# Tracing a minibinder's interface with HDDC2

The starting design was a 66-residue minibinder that laid two helices against a mostly helical surface of the 5'-deoxynucleotidase HDDC2 from Pancrustacea. All structures and binding changes here came from a computer model's assessment of predicted interfaces, and none was measured.

Target sequence, possibly a single domain: MAAECTRYLEFFKHIGKLKHIKRTGWVHRNVKEPETISGHMYRMAIMAFLLDEKDNVNRDRVLKMSLVHDMAECIVGDLTPHCGVSDEEKHKRELSAMDHFKTLLGEKAGNEMYNMFLEYEEQKTAEAQLVKDLDKFDMILQAFEYETDQNRTSGNTVESQQSLPLADTTTT

Starting binder sequence: QSESEDEEKKKQKKRLVKLLMELAKEFESSSSSNSPVKQLLLEIIEVMFKKLKNEGSPSFFVPFLF

Computed backbone of the complex, before any changes:
């Protein structure tokens, strides 16, 4: 009983770090006060409410998977290609983090989250593929918001119409 | 609050517009399914680009919004 509560507290403190960890992709792009990992996951979960019967998927599973897919980042960080970590090493670290969460949460909740993480990583179910689409869309929306709302959050007001940048050459 | 900050903001906007174009192109081309929600999200992306164009970004006339 006391030990179980201590393990739950430890899990909640890990997850709480997601409320403060800035998304690495925005940090690398010098976005001022970028969104946190939890903010990204939360909005993805909200977007799952747009799903209905015509989409032929389990909406609740898409919502839950959106919240689970990046949970390991509170331990391993938001690893991007710039971090020099292979996809295989990233997966190993994230899987180890999710296994640690399973030991904290116990078999029922722990297995649910662990298996949902694996389903997302395998990208074979329609639900997992939709979560990936929501992940990409949320980043698009976030970029759009930074482009259009930057003047409001910077403290100095600049007419957004004047400062939109020229389209550059290809990325890379 | 100097010229240095203004120049950095312009560079940041350029990087964001470039990123937004790349992400939208990848999202459109990487279709896993033609689900109704995927089509809705594509339409919302079109609204985003239309707003960027109407806000006086002539240099943002990009092939993506063909």

On binder helix 1, L16 and L19 lay against target W26, while L20, L23 and F27 followed the target helix bearing A143, I140 and F137. On binder helix 2, L41, I44, I45 and M48 gathered around target F137, and K51 and L52 met target F144. The backbone of binder V37 hydrogen-bonded to target D55.

This design was the first lead, and every replacement below was made in the binder.

## Step 1: K14→A and S57→G

Neither K14 in helix 1 nor S57 in a loop had a lasting target contact. Predicted affinity stayed about level, and the pair was not kept. A14 and G57 were also unengaged, which may explain the result, although binder S35 gained a hydrogen bond to target D55.

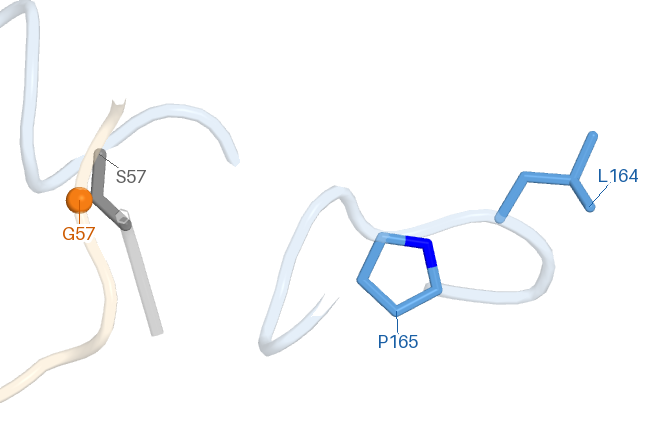
S57→G near target L164 and P165, with the old side chain gray, the new one orange and target residues blue. Throughout, dashed lines are the polar contacts of just the one model drawn; only those that persist from model to model count as bonds in the text.

## Step 2: L40→M and E55→I

In helix 2, L40 grazed target L50 and E55 grazed target T148. The predicted effect was neutral, so the current lead stood. M40 remained marginal, while I55 settled against target T148, a contact apparently too peripheral to matter much.

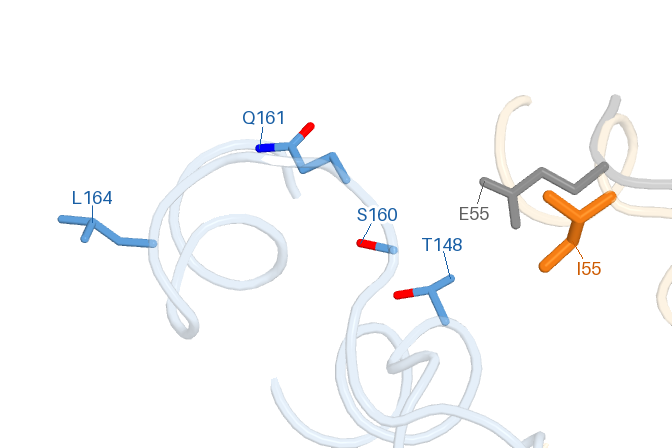
E55→I beside target T148, S160, Q161 and L164.

## Step 3: K13→L and M48→Q

K13 in helix 1 rested on target E147, and M48 in helix 2 sat among target F137, I140, L141 and F144. Predicted affinity fell sharply. The variant could not be placed reliably, leaving its contacts unknown. A polar amide would plausibly suit that hydrophobic patch poorly, though K13→L may have contributed.

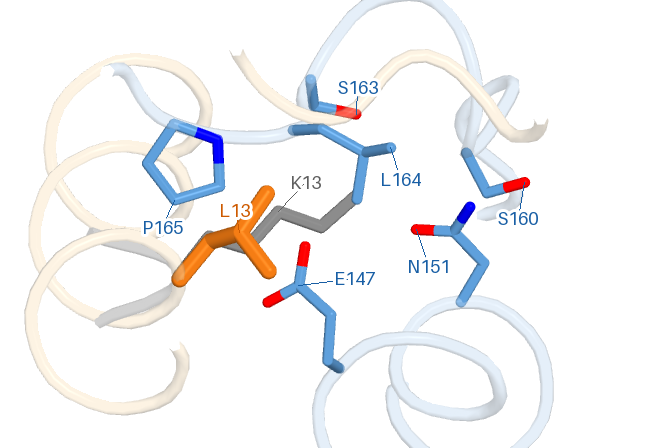
K13→L near target E147 and N151, with the variant laid onto the earlier pose.

## Step 4: K9→R and M48→H

K9 in helix 1 only brushed target S154, whereas M48 occupied the patch between target F137 and F144. The pair was predicted to weaken binding greatly, and no dependable pose emerged. K9→R preserved the charge, so the likelier cause was exchanging a flexible, nonpolar methionine for a rigid, polar ring.

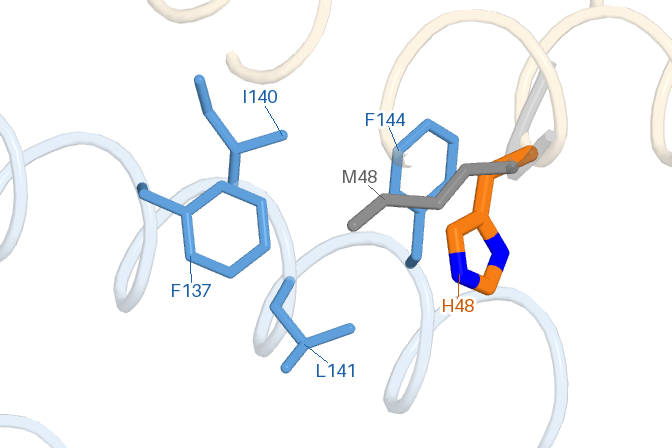
M48→H among target F137, I140, L141 and F144.

## Step 5: Q12→R and I44→V

Q12 in helix 1 skimmed target R29, N30 and V31, and I44 in helix 2 leaned on target F137. Predicted affinity decreased. The binder shifted, with R12 finding no steady partner, V44 staying on target F137, and binder V37 picking up target L50 and L130. The smaller valine may have covered the ring less well, but its effect was not isolated.

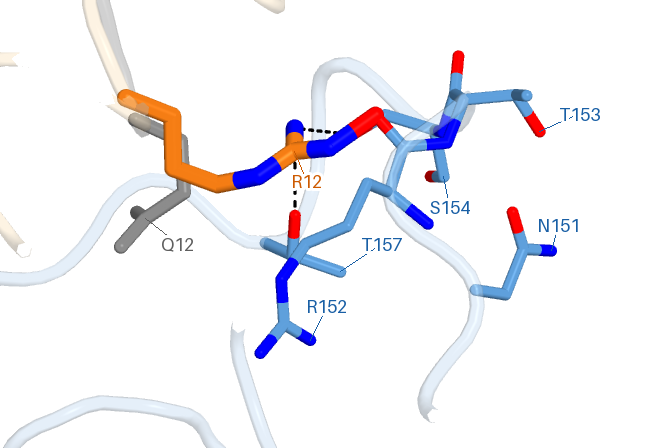
Q12→R near target N151, R152 and S154, with the old binder laid onto the new pose.

## Step 6: L20→N and L41→I

L20 in helix 1 contacted target A143, and L41 in helix 2 contacted target F137. The predicted effect was negative. Both new residues kept those partners, but binder M48 lost target F137 while binder V37 gained target L130. Burying a polar asparagine could have been costly, and isoleucine's different branching could have disturbed its neighbours.

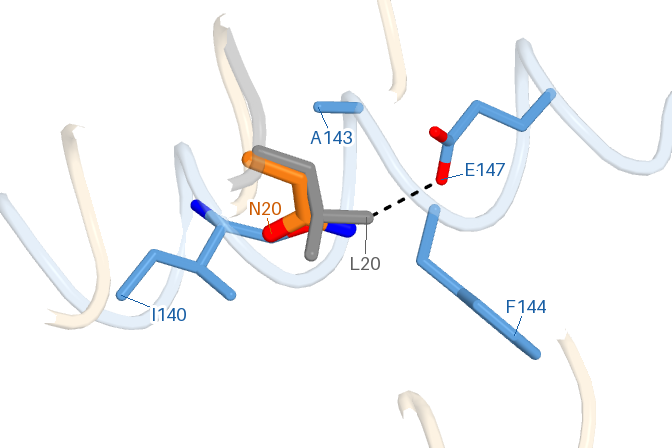
L20→N beside target I140, A143, F144 and E147.

## Step 7: L20→V and P36→K

L20 lay on target A143, while P36, at the start of helix 2, lay on target K54 and D55. These replacements were predicted to diminish binding. V20 still reached target A143 in a shifted pose, but K36 hardly met target D55, and binder V37 lost its backbone hydrogen bond there. Proline's rigidity may have positioned that backbone, something a complementary charge could not do.

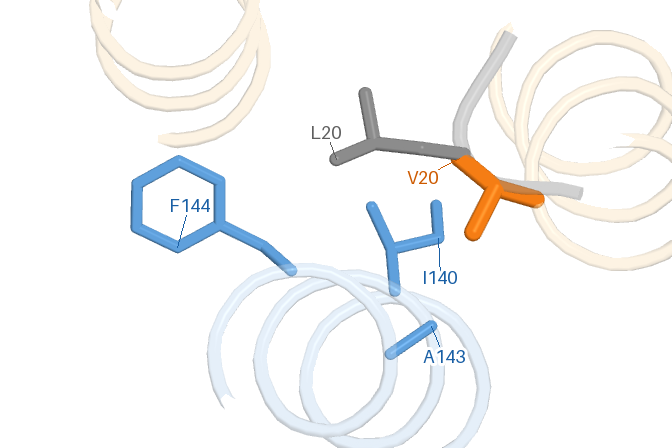
L20→V beside target I140, A143 and F144.

## Step 8: E22→Q and L41→G

E22 in helix 1 had no persistent target partner, and L41 pressed on target F137. Predicted affinity fell steeply, with no trustworthy placement for the variant. Glycine removes the side chain and tends to destabilize helices, making L41→G the more plausible cause.

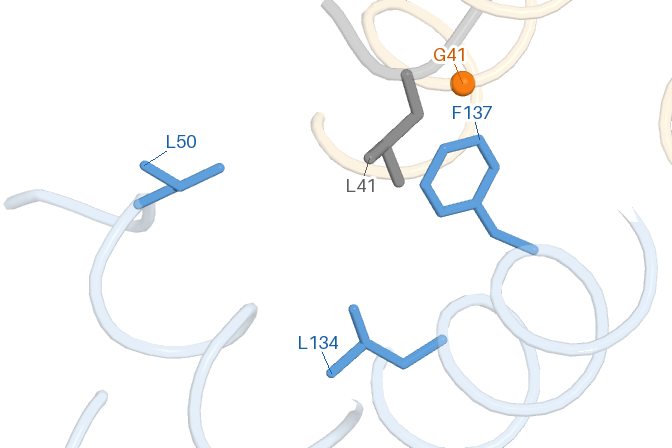
L41→G near target L50, L134 and F137.

## Step 9: P36→V and I44→V

P36 sat against target K54 and D55, and I44 against target F137. The predicted effect was strongly negative, and the binding geometry was uncertain. Both positions had figured in earlier losses, so loosening the start of helix 2 while trimming its hydrophobic face may have compounded the cost.

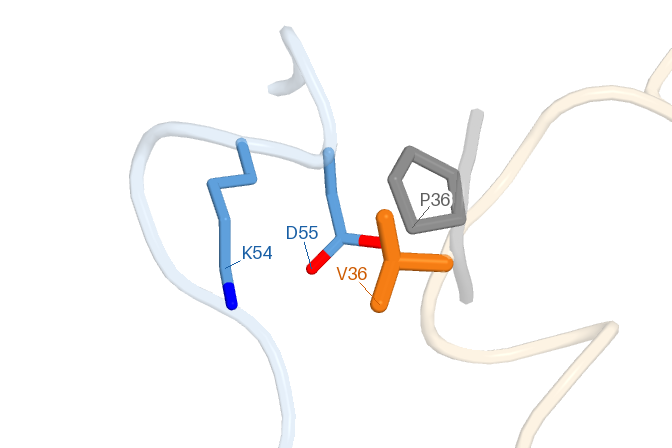
P36→V beside target K54 and D55.

## Step 10: K13→D and F27→Y

In helix 1, K13 touched target E147, and F27 spanned target D133, K136, F137 and I140. Predicted affinity was essentially unchanged, and the starting design remained the current lead. The pose moved, but Y27 retained the same partners, suggesting room for a hydroxyl on the ring. D13 put a negative charge near target E147, yet the pair showed no evident net penalty.

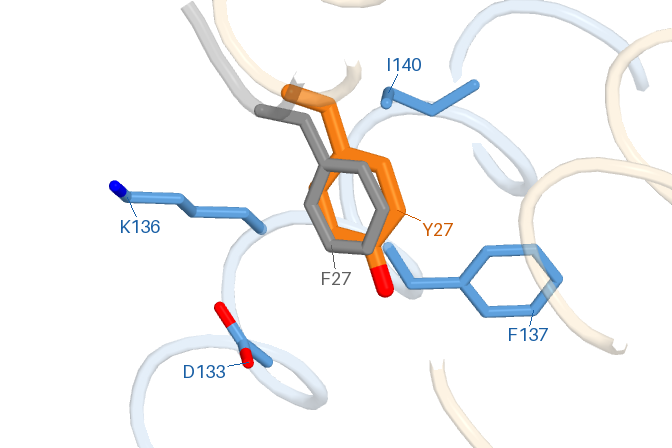
F27→Y against target D133, K136, F137 and I140.

## Step 11: E5→D and I44→F

E5 in helix 1 made no regular target contact, while I44 bordered target F137. A large decrease in predicted affinity followed, and the model could not settle on a pose. Aromatic rings can pair favorably, but phenylalanine's shape may not have fitted this close-packed site.

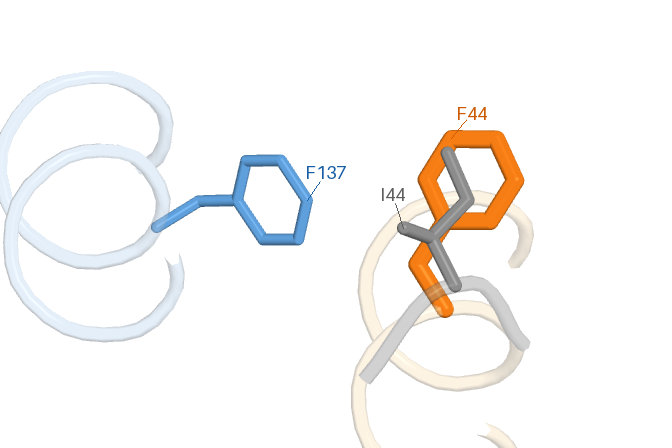
I44→F next to target F137.

## Step 12: I44→L and M48→L

I44 and M48 shared target F137, with M48 also reaching target I140, L141 and F144. The two leucines were predicted to weaken binding severely, and no reliable complex resulted. Since both replacements preserved hydrophobicity, side-chain shape probably mattered at one or both positions.

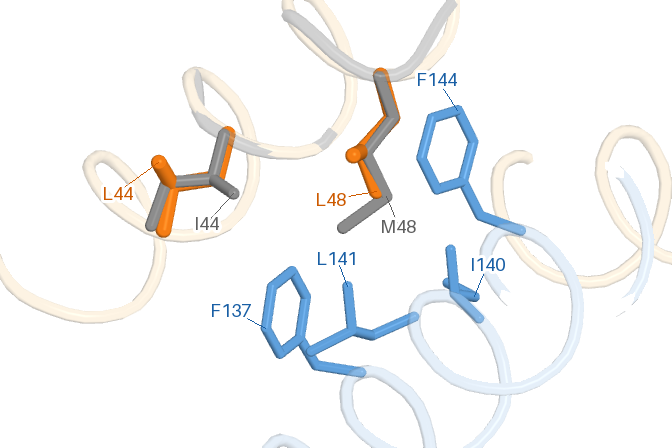
M48→L and I44→L against target F137, I140, L141 and F144.

## Step 13: K9→Q and R15→E

In helix 1, K9 lightly touched target S154, as R15 did target R29 and N30. Predicted affinity rose, and this variant became the current lead.

Q9 only grazed target R152, and E15 had no stable contact, but the pose shifted. Binder K13 formed a salt bridge with target E147, binder L16 came against the same glutamate, and binder S35 hydrogen-bonded to target D55. Removing positive charge near target R29 and R152 may have eased repulsion and let the helix reseat, though neither replacement was tested alone.

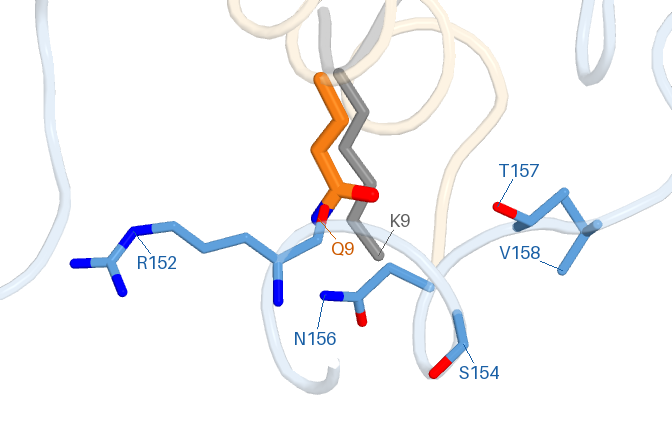
K9→Q near target R152, S154 and N156.

## Step 14: F27→Y and L41→R

In the new lead, F27 covered target D133, F137 and I140, and L41 adjoined target F137. The pair was predicted to diminish binding drastically, leaving no credible pose. Tyrosine had appeared tolerable in step 10, so the likelier problem was arginine's charge entering a hydrophobic cluster.

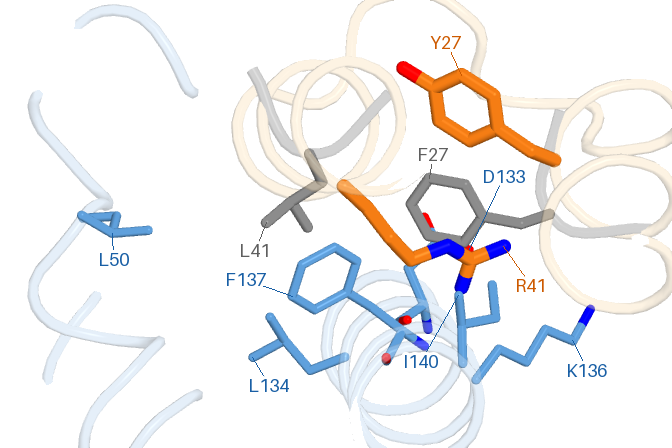
F27→Y and L41→R near target L50, D133, F137 and I140, with the variant laid onto the earlier pose.

## Step 15: I45→S and E55→V

In helix 2, I45 rested on target F137 and I140, and E55 lay near the like-charged target E147. Predicted affinity decreased by a wide margin. In a shifted pose, S45 scarcely reached either partner and V55 had none. Binder M48 lost target I140, and binder V17 lost target E147. The lost packing probably outweighed both the relief of repulsion and a new salt bridge from binder E15 to target R29.

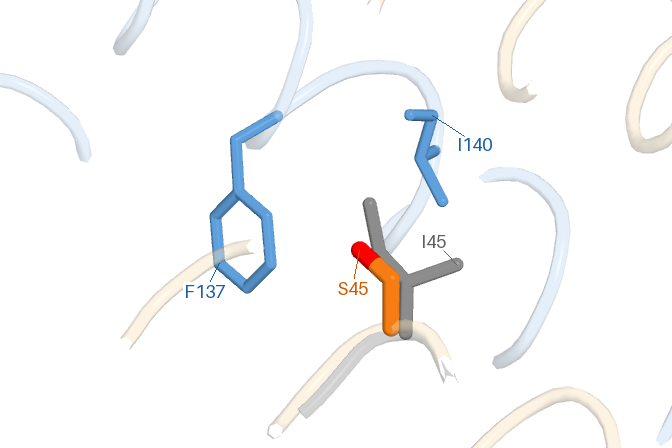
I45→S beside target F137 and I140, with the old binder laid onto the new pose.

## Step 16: E8→Q and L41→H

E8 in helix 1 made glancing contact with target N30, and L41 lay against target F137. Predicted affinity fell heavily. Q8 had no steady partner, while H41 still met target F137, so the contacts alone did not explain the size of the loss. Histidine may have paid a price for burying its polar nitrogens.

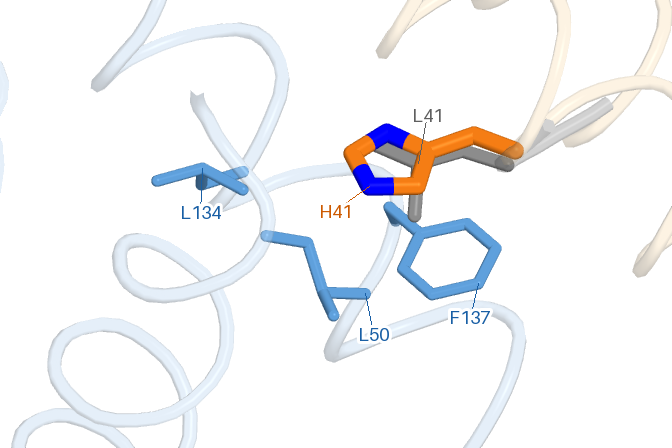
L41→H near target L50, L134 and F137.

## Step 17: A24→S and P58→V

A24 in helix 1 just reached target I140, and P58 in a loop had no consistent target contact. The pair was predicted to boost binding and was carried forward. S24 remained marginal and V58 unengaged, but binder S57 gained a hydrogen bond to target E147. Removing the neighbouring proline may have freed the loop to make it, although a contribution from S24 could not be excluded.

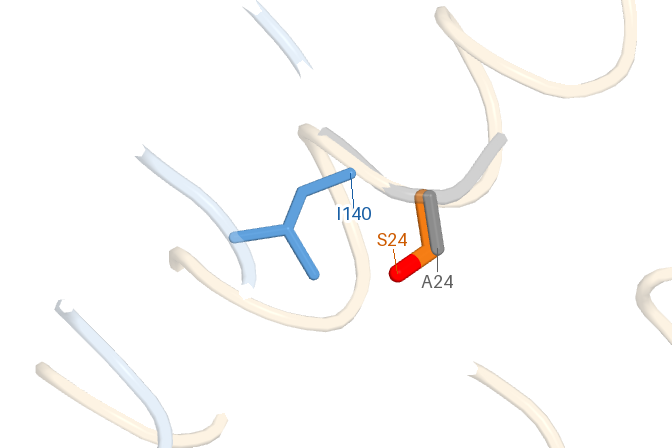
A24→S beside target I140.

## The design with K9→Q, R15→E, A24→S and P58→V

The best design overall combined the replacements from steps 13 and 17. Its predicted affinity was far above that of the start, and its interface was modelled with confidence.

Final binder sequence: QSESEDEEQKKQKKELVKLLMELSKEFESSSSSNSPVKQLLLEIIEVMFKKLKNEGSVSFFVPFLF

The hydrophobic core residues were retained, with more polar contacts around them. Binder Q12 hydrogen-bonded to target Q150 and the backbone of target R29 and N30. Binder K13, E55 and S57 hydrogen-bonded to target N151. Target D133 formed a hydrogen bond with binder S32 and a salt bridge with binder K38.

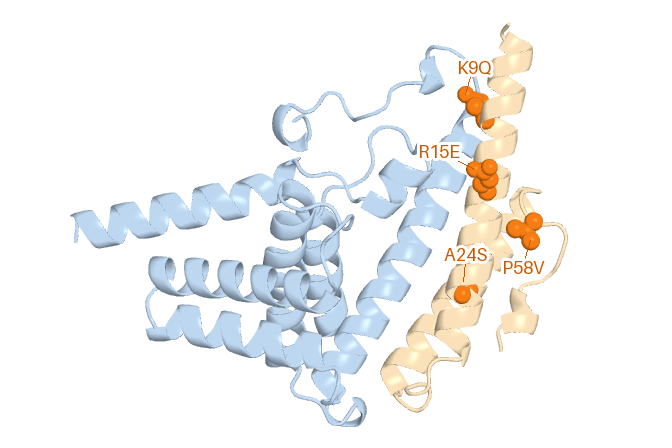
The final complex, with the target pale blue, the binder pale orange and side chains that differ from the start as orange spheres.

## What this target wants from a binder

The predictions favored a closely fitted hydrophobic face over target F137, I140, L141 and F144. Binder L41, I44, I45 and M48 supplied it, and every variant altering one of them lowered predicted affinity, even with similar nonpolar side chains. The predictions also favored leucine at binder position 20 against target A143, and proline at binder position 36 beside the backbone bond to target D55. Binder position 27 appeared to accept either phenylalanine or tyrosine. Because replacements came in pairs, these assignments remain inferences.

At the rim, the predictions favored polar partners for target E147, N151 and D133, such as binder K13, S57 and K38, and less positive charge facing target R29 and R152. The predicted gains came from changing residues with little direct contact. The changes to avoid were polar or charged groups in the hydrophobic core, glycine within helix 2, and side chains of a different size or branching around target F137.